# Mutations in an antibody Fv modelled against a Bacteroidota DUF3347 domain-containing protein

Target sequence: MKNCMKSIVVIFVFLVGLQHVNAQETVLKEVLLTTLNSVNELDLSNLKTEDLMEYNTGLTDRIYEILESDKVEKEKVEAMKILSNDTERDLTDLLGKKMHKKYVKLMEDQLKPLIKKDKTLKHLF

Starting Fv: VH: QVQLQQPGAELVQPGTSVRLSCKASGYFFTDITIHWVKQRPGQGLEWIGEIDMKTGKTNYNEKFKTKATLTVDKSSSTAYMQLSSLTSEDSAVYYCTRVHKQSRVFSYWGQGTLVTVSA VL: DIQMTQSPASLSASVGETVTITCRASGNIGNNLAWYQQKQGKSPQLLVYNANSLADGVPSRFSGSESGTQYSLKINSLQPEDFGSYYCQHSDYTSFTFGSGTKLELK

Co-folded model of the target and the binder:
Amino acid sequence: MKNCMKSIVVIFVFLVGLQHVNAQETVLKEVLLTTLNSVNELDLSNLKTEDLMEYNTGLTDRIYEILESDKVEKEKVEAMKILSNDTERDLTDLLGKKMHKKYVKLMEDQLKPLIKKDKTLKHLF
Amino acid sequence: QVQLQQPGAELVQPGTSVRLSCKASGYFFTDITIHWVKQRPGQGLEWIGEIDMKTGKTNYNEKFKTKATLTVDKSSSTAYMQLSSLTSEDSAVYYCTRVHKQSRVFSYWGQGTLVTVSA
Amino acid sequence: DIQMTQSPASLSASVGETVTITCRASGNIGNNLAWYQQKQGKSPQLLVYNANSLADGVPSRFSGSESGTQYSLKINSLQPEDFGSYYCQHSDYTSFTFGSGTKLELK
Repeated sequence: MKNCMKSIVVIFVFLVGLQHVNAQETVLKEVLLTTLNSVNELDLSNLKTEDLMEYNTGLTDRIYEILESDKVEKEKVEAMKILSNDTERDLTDLLGKKMHKKYVKLMEDQLKPLIKKDKTLKHLF
Repeated sequence: QVQLQQPGAELVQPGTSVRLSCKASGYFFTDITIHWVKQRPGQGLEWIGEIDMKTGKTNYNEKFKTKATLTVDKSSSTAYMQLSSLTSEDSAVYYCTRVHKQSRVFSYWGQGTLVTVSA
Repeated sequence: DIQMTQSPASLSASVGETVTITCRASGNIGNNLAWYQQKQGKSPQLLVYNANSLADGVPSRFSGSESGTQYSLKINSLQPEDFGSYYCQHSDYTSFTFGSGTKLELK
């Protein structure tokens, strides 16, 4: 934290303050998307996997619209629960009932580290 | 599943225009690209072009650039293709279909609209 | 720029026979080749993608293969529901090209 590290940390905190919010948000968003797409354990075909990944890109955008909103926590939780209902319907249609149940169980486990960072995510599944 | 709904038939006059619809339904409608394919009676399949349902960005087969115009209405999840200056050569079944963007293949097809151009 | 030459244009066969349909590319397309079945009055249905991968729900009597720039769809032990038209499809960065088609008819 001395001269060079302090200048890097101040410029890094300044630039990373502005871009740290954007870059930290972007890293978390990419980690969320990668997690939602981590389906190697599920015996999905390549084409079904492509459909799921395309769906999850849109889902991730909608999750971050909620998380980044200026709503209070209670309203973010309400919005996430509404999104969860839509997601349940959509993924059941995409994957079928049996495979959707497997996907949710996998995601409950895989999302634990992210839920520690933002508890609103626990309401997604 | 994504379903693509098309009207069954259109009877039209030469020299006029027609607008064909393709309504997407099913799971969350975002980031999909709708393609259009022509099939004249007893003939093969011919790719017309594509439209991104989110952005409205189009890409056309050069053969169809002046014949077809692709648009979207995002609020109704509907893609449209307008065919202009109709002739008997435009009498065909027109399919809409959704591409798998990575594999670049079509698993989801509308039932097709039969366009008949007659005097 | 890549042309797809599909053969034969028509083919007569009996239930239980094995048939092969071919598509030849005018240049190197790798595994970027798909096969579709179209029954009379119906929309096309994807059978094979990436040259040799079966789409979901497609019976194992269908198989795709490639050798150089020649691509083949093989149907072992034809069933009554297999009669119809077959199309290969290639795509490049910006466009999609279908073969001219093969009509498979009951002998």

The site was largely helical, with an acidic stretch (E50, D51, E54) beside L47 and a patch including Y55, R62, D90 and L94. VH CDR-H3 met the former and CDR-H1 the latter, while VL touched S45, N46 and L47.

All structures and binding changes were predicted computationally, with no laboratory measurement. Antibody residues are marked VH or VL and numbered sequentially along each chain; unmarked residues belong to the target. Each variant was built on and compared with the best design so far, the reference.

## VH G26Y

VH G26Y underperformed the starting design in silico. The glycine had made no steady contact, and the tyrosine only grazed D90, while neighbouring VH Y27 lost its packing against L94. In this background, the added ring apparently displaced more than it contributed.

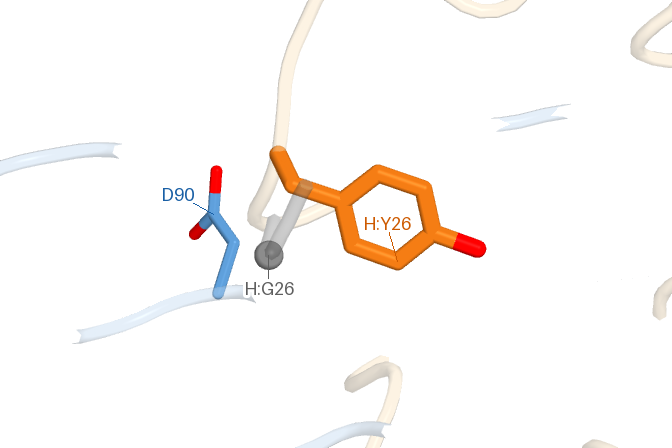
VH G26Y beside target D90, with the old binder overlaid on the new pose (old side chain gray, new orange, target residues blue). Dashes in these pictures mark polar contacts in a single prediction; the text follows the consensus of the predictions, so the two can differ.

## VH D31N + H100R

Computed binding went up with VH D31N + H100R, which became the reference. Asparagine removed a negative charge near D61 and lightly touched T57 and G58. Arginine kept the histidine's packing on L47, added E50 and replaced the hydrogen bond to D51 with a salt bridge. VH K101 also gained a backbone hydrogen bond to E54. Both mutations suited an acidic surface, but their contributions were not separated.

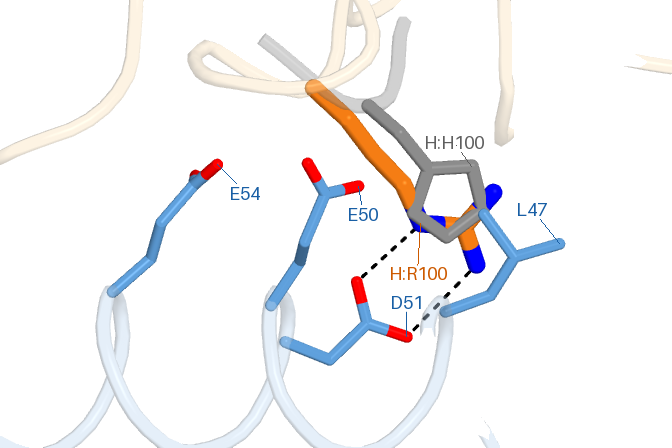
VH H100R with target L47, E50, D51 and E54.

## VH N31Y + K54Y + R98Q

The VH N31Y + K54Y + R98Q variant underperformed in silico. VH Y31 packed against T57 and D61 and hydrogen-bonded to the latter. However, VH Y54 lost the lysine's salt bridge to D61, and VH Q98 merely brushed E54, where arginine had paired with both D51 and E54. The lost charge pairs probably outweighed the new packing.

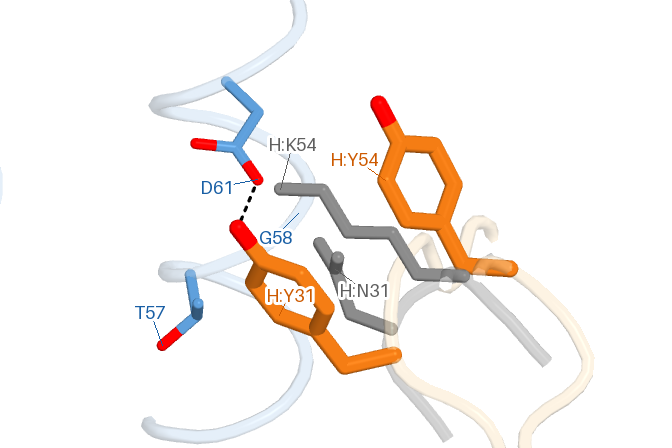
VH N31Y and K54Y with target T57, G58 and D61.

## VH N31Y + K54R

VH N31Y + K54R left computed binding about level, and the reference was retained. The tyrosine packed on G58 and D61, while the arginine, despite its charge, held no steady contact. Losing the VH K54 salt bridge was thus tolerated here, suggesting, without isolating it, that VH R98Q had been the costly mutation in the previous variant.

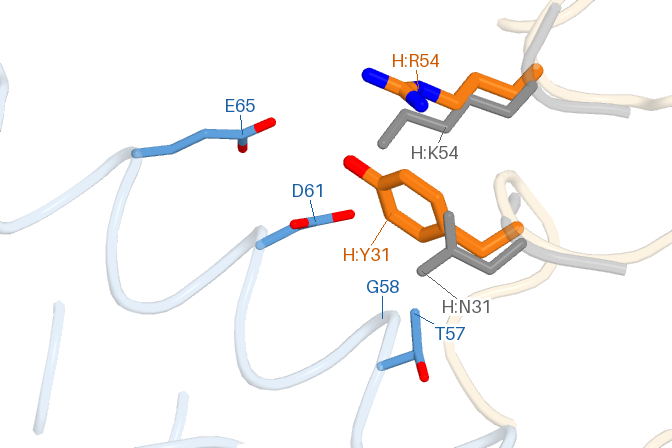
VH N31Y and K54R with target T57, G58, D61 and E65.

## VH R100I + Q102N + VL Y49H

Computed binding fell sharply for VH R100I + Q102N + VL Y49H. The replaced residues had all held the region around L47, E50 and D51: VH R100 by packing and a salt bridge, VH Q102 by packing and a backbone hydrogen bond, and VL Y49 by packing. The variant could not be placed reliably, so the loss could not be traced to one mutation.

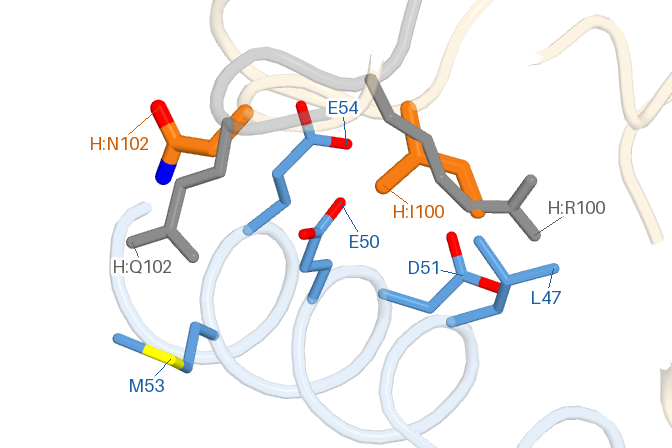
VH R100I and Q102N with target L47, E50, D51, M53 and E54.

## VH R100N

On its own, VH R100N underperformed in silico. Asparagine still packed on L47 but offered D51 only a hydrogen bond in place of the salt bridge. Packing on E50 was lost, as was the backbone hydrogen bond from VH K101 to E54. The short polar side chain probably covered too little of this surface.

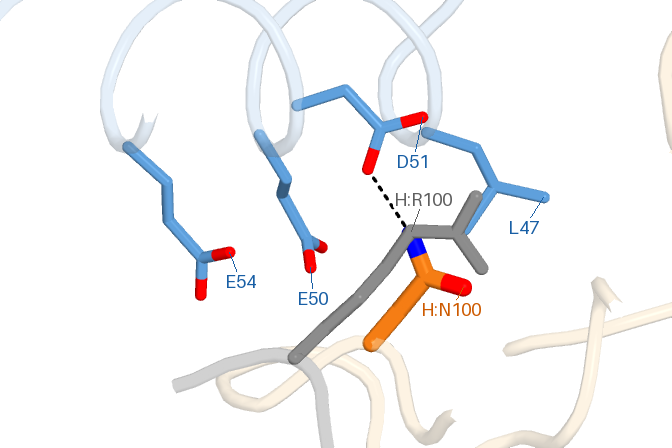
VH R100N with target L47, E50, D51 and E54.

## VH Y27F

VH Y27F performed much like the reference in silico and was not carried forward. Phenylalanine preserved the packing on Y55, D90 and L94 and added D93. In this pose the ring seemed sufficient without its hydroxyl.

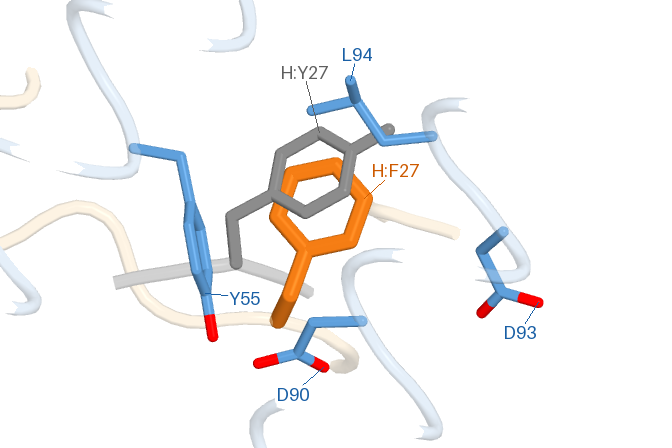
VH Y27F with target Y55, D90, D93 and L94.

## VH Y27K + F28D + R100N + Q102K

With VH Y27K + F28D + R100N + Q102K, computed binding dropped steeply, and no dependable pose emerged. Charged side chains replaced two rings that had packed on Y55, and the residues contacting E50 and D51 were altered too. Disturbing both loops at once may have left too little to hold the Fv in place.

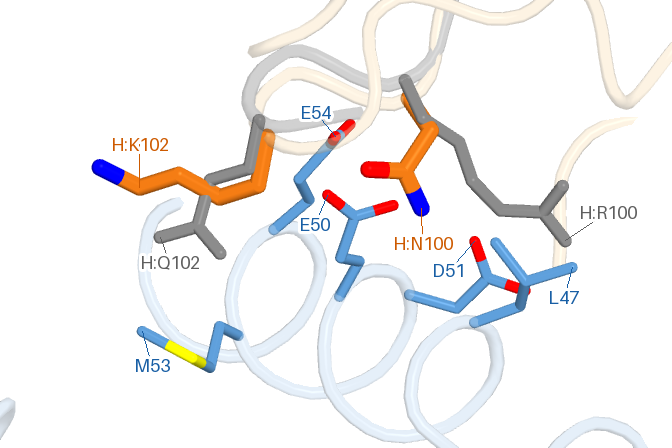
VH Q102K and R100N overlaid on the earlier design's pose, with target L47, E50, D51, M53 and E54.

## VH G26Y + F29Y + R100L

VH G26Y + F29Y + R100L outperformed the reference in silico and replaced it. Two positions without steady contacts became engaged, VH Y26 packing on D90 and VH Y29 on R62. Leucine gave up the salt bridge but packed on L47, E50 and D51, plausibly using the carbon portions of the acidic side chains. VH Q1 lost its backbone hydrogen bond to D93. Because VH G26Y alone had been unfavourable, its effect was either context-dependent or outweighed.

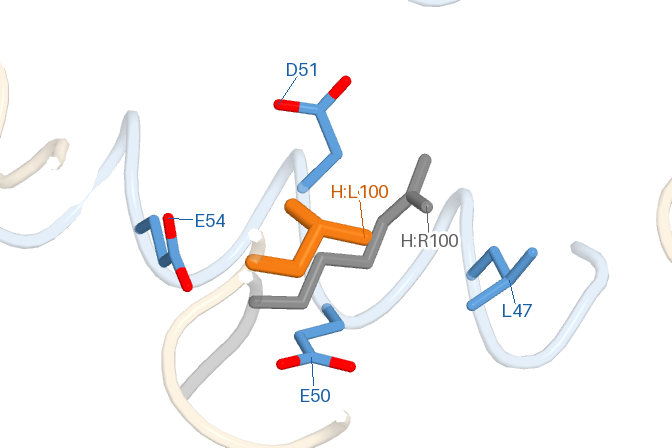
VH R100L with target L47, E50, D51 and E54.

## VH F28M

Computed binding rose again with VH F28M, the next reference. The phenylalanine had by then lost steady contact, whereas methionine packed among Y55, L59, R62 and L83. An aliphatic chain probably fitted this largely hydrophobic patch better than a rigid ring. VH Y27 gained packing and a hydrogen bond at D86 and a backbone hydrogen bond to R62, although VH K101 stopped packing on E54.

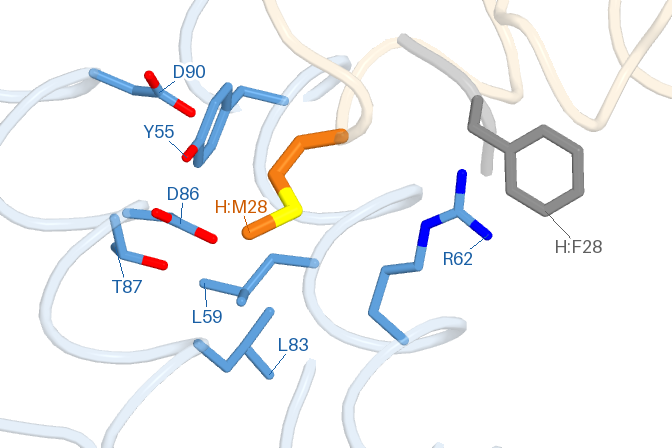
VH F28M with target Y55, L59, R62, L83, D86, T87 and D90, the old binder overlaid on the new pose.

## VH K54Y + L100F

VH K54Y + L100F underperformed by a wide margin in silico. It removed the lysine paired with D61 and put a ring where leucine had packed on L47, E50 and D51. Crowding at VH position 100 was a possible cause, but the pose was too uncertain to show it.

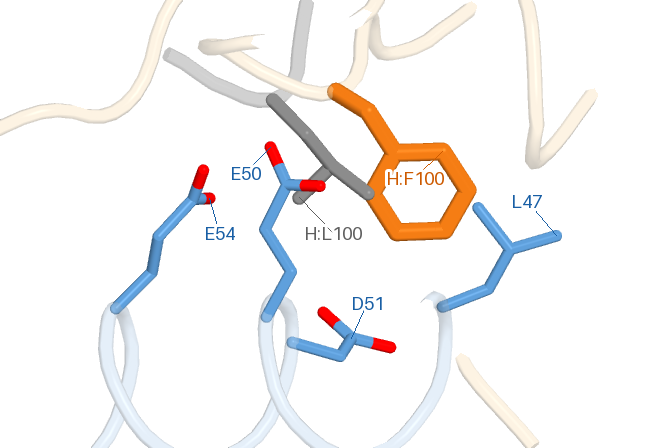
VH L100F with target L47, E50, D51 and E54.

## VH Y27W + L100W + VL D56H

Computed binding went far down with VH Y27W + L100W + VL D56H, again without a reliable pose. Bulky tryptophans replaced both the tyrosine that hydrogen-bonded to D86 and the packed leucine, while VL lost the aspartate that hydrogen-bonded to S45. Any of these could have contributed.

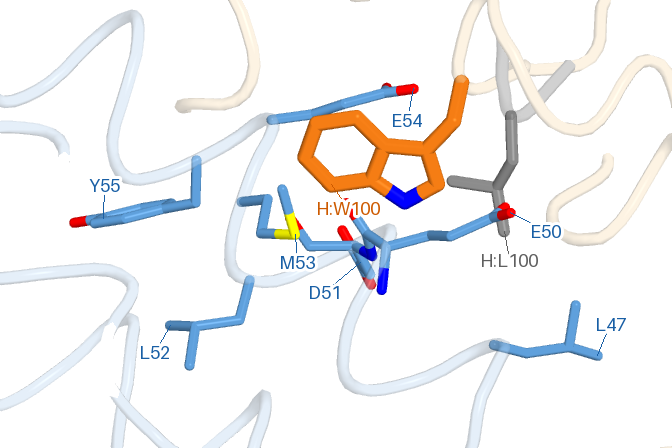
VH L100W overlaid on the earlier design's pose, with target L47 and E50 through Y55.

## VH M28L + T33E + M53L + V99L

The combination VH M28L + T33E + M53L + V99L outperformed in silico and became the reference. VH L28 kept the methionine's partners, VH positions 33 and 53 still made no steady contact, and VH L99 touched E54 as lightly as valine had. Elsewhere, VH Q3 gained a hydrogen bond to D51, VH Y26 extended onto D93 and L94, and VH Y27 released R62. The gain may therefore have been indirect, and no single mutation could be credited.

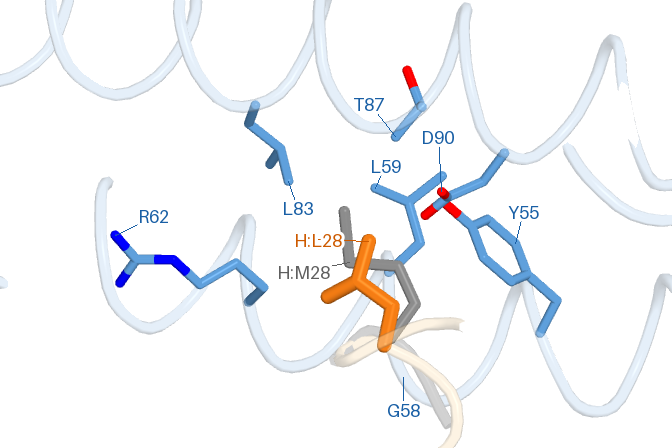
VH M28L with target Y55, G58, L59, R62, L83, T87 and D90.

## VH I32M

VH I32M lowered computed binding. The isoleucine's slight contact with E54 disappeared, VH Q3 lost its hydrogen bond to D51, and VH Y26 lost packing on Y55 and L94. These remote losses suggested that the branched side chain helped position CDR-H1.

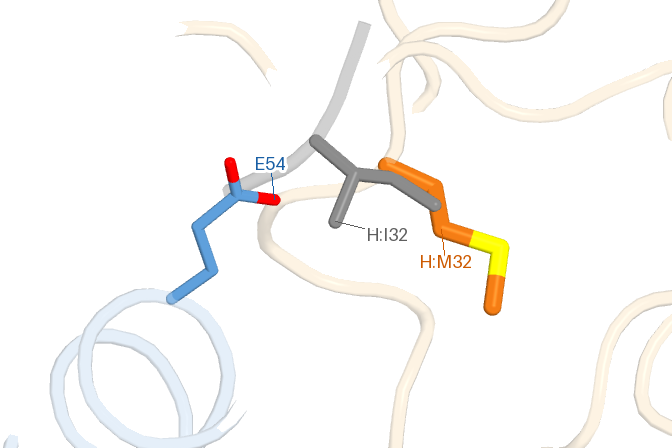
VH I32M beside target E54.

## VH L100R

Restoring arginine through VH L100R sent computed binding sharply down. It packed on L47 and E50, regained the D51 salt bridge and hydrogen-bonded to the L47 backbone, and VH Y27 gained packing on Y55 and D90. However, the contacts of VH Q1 with D93, VH Q3 with D51 and VH Y26 with Y55 were lost. Arginine had been accommodated earlier, so it may have conflicted with the remodelled interface, though the contacts did not fully explain the size of the drop.

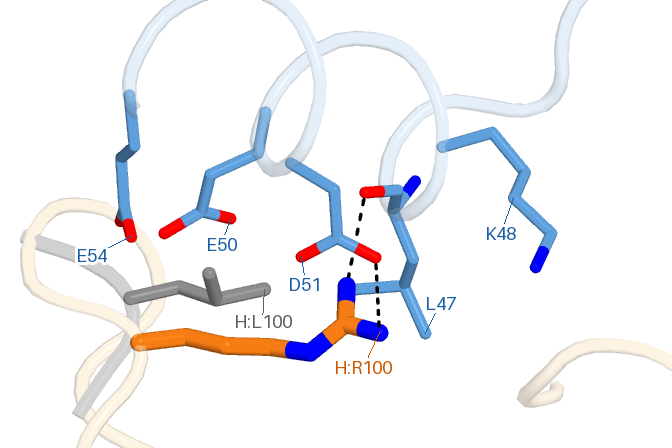
VH L100R with target L47, K48, E50, D51 and E54.

## Overall best design

The best design carried VH G26Y + F28L + F29Y + D31N + T33E + M53L + V99L + H100L, with VL unchanged. It far outperformed the start in silico, and its interface was predicted with confidence.

Final Fv: VH: QVQLQQPGAELVQPGTSVRLSCKASYYLYTNIEIHWVKQRPGQGLEWIGEIDLKTGKTNYNEKFKTKATLTVDKSSSTAYMQLSSLTSEDSAVYYCTRLLKQSRVFSYWGQGTLVTVSA VL: DIQMTQSPASLSASVGETVTITCRASGNIGNNLAWYQQKQGKSPQLLVYNANSLADGVPSRFSGSESGTQYSLKINSLQPEDFGSYYCQHSDYTSFTFGSGTKLELK

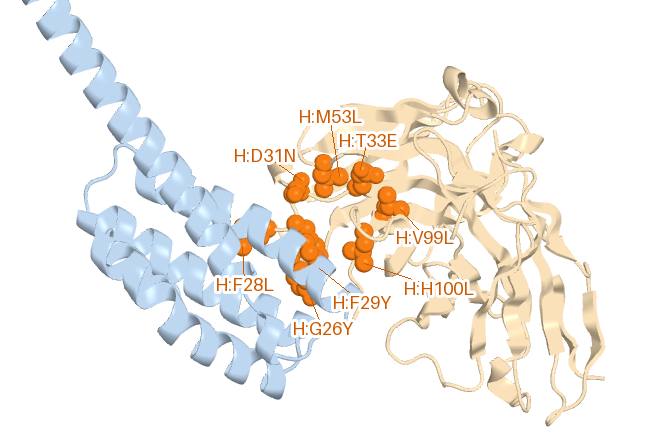
The final complex, with the target pale blue, the binder pale orange and side chains that differ from the start as orange spheres.

## What the predictions favoured

The predictions favoured aliphatic packing at two places: methionine or leucine at VH 28 against Y55, L59, R62 and L83, and leucine at VH 100 across L47, E50 and D51. Tyrosines accompanied these, with VH Y26 over Y55, D90, D93 and L94, VH Y27 at D86 and VH Y29 at D51 and Y55.

The acidic residues were met by charged and polar partners. VH R98 paired with D51 and E54, VH S103 and Y108 hydrogen-bonded to E50 and D51 respectively, and D61 was served by VH K54, with neutral VH N31 replacing a nearby like charge. VL Y49 and D56 held the edge at L47 and S45.

The predictions disfavoured methionine at VH 32, asparagine at VH 100, and arginine there once the interface had been remodelled. Aromatic rings at VH 100, charges at VH 27 and 28, and removal of VH R98 also appeared worth avoiding, although each was tested only in combination.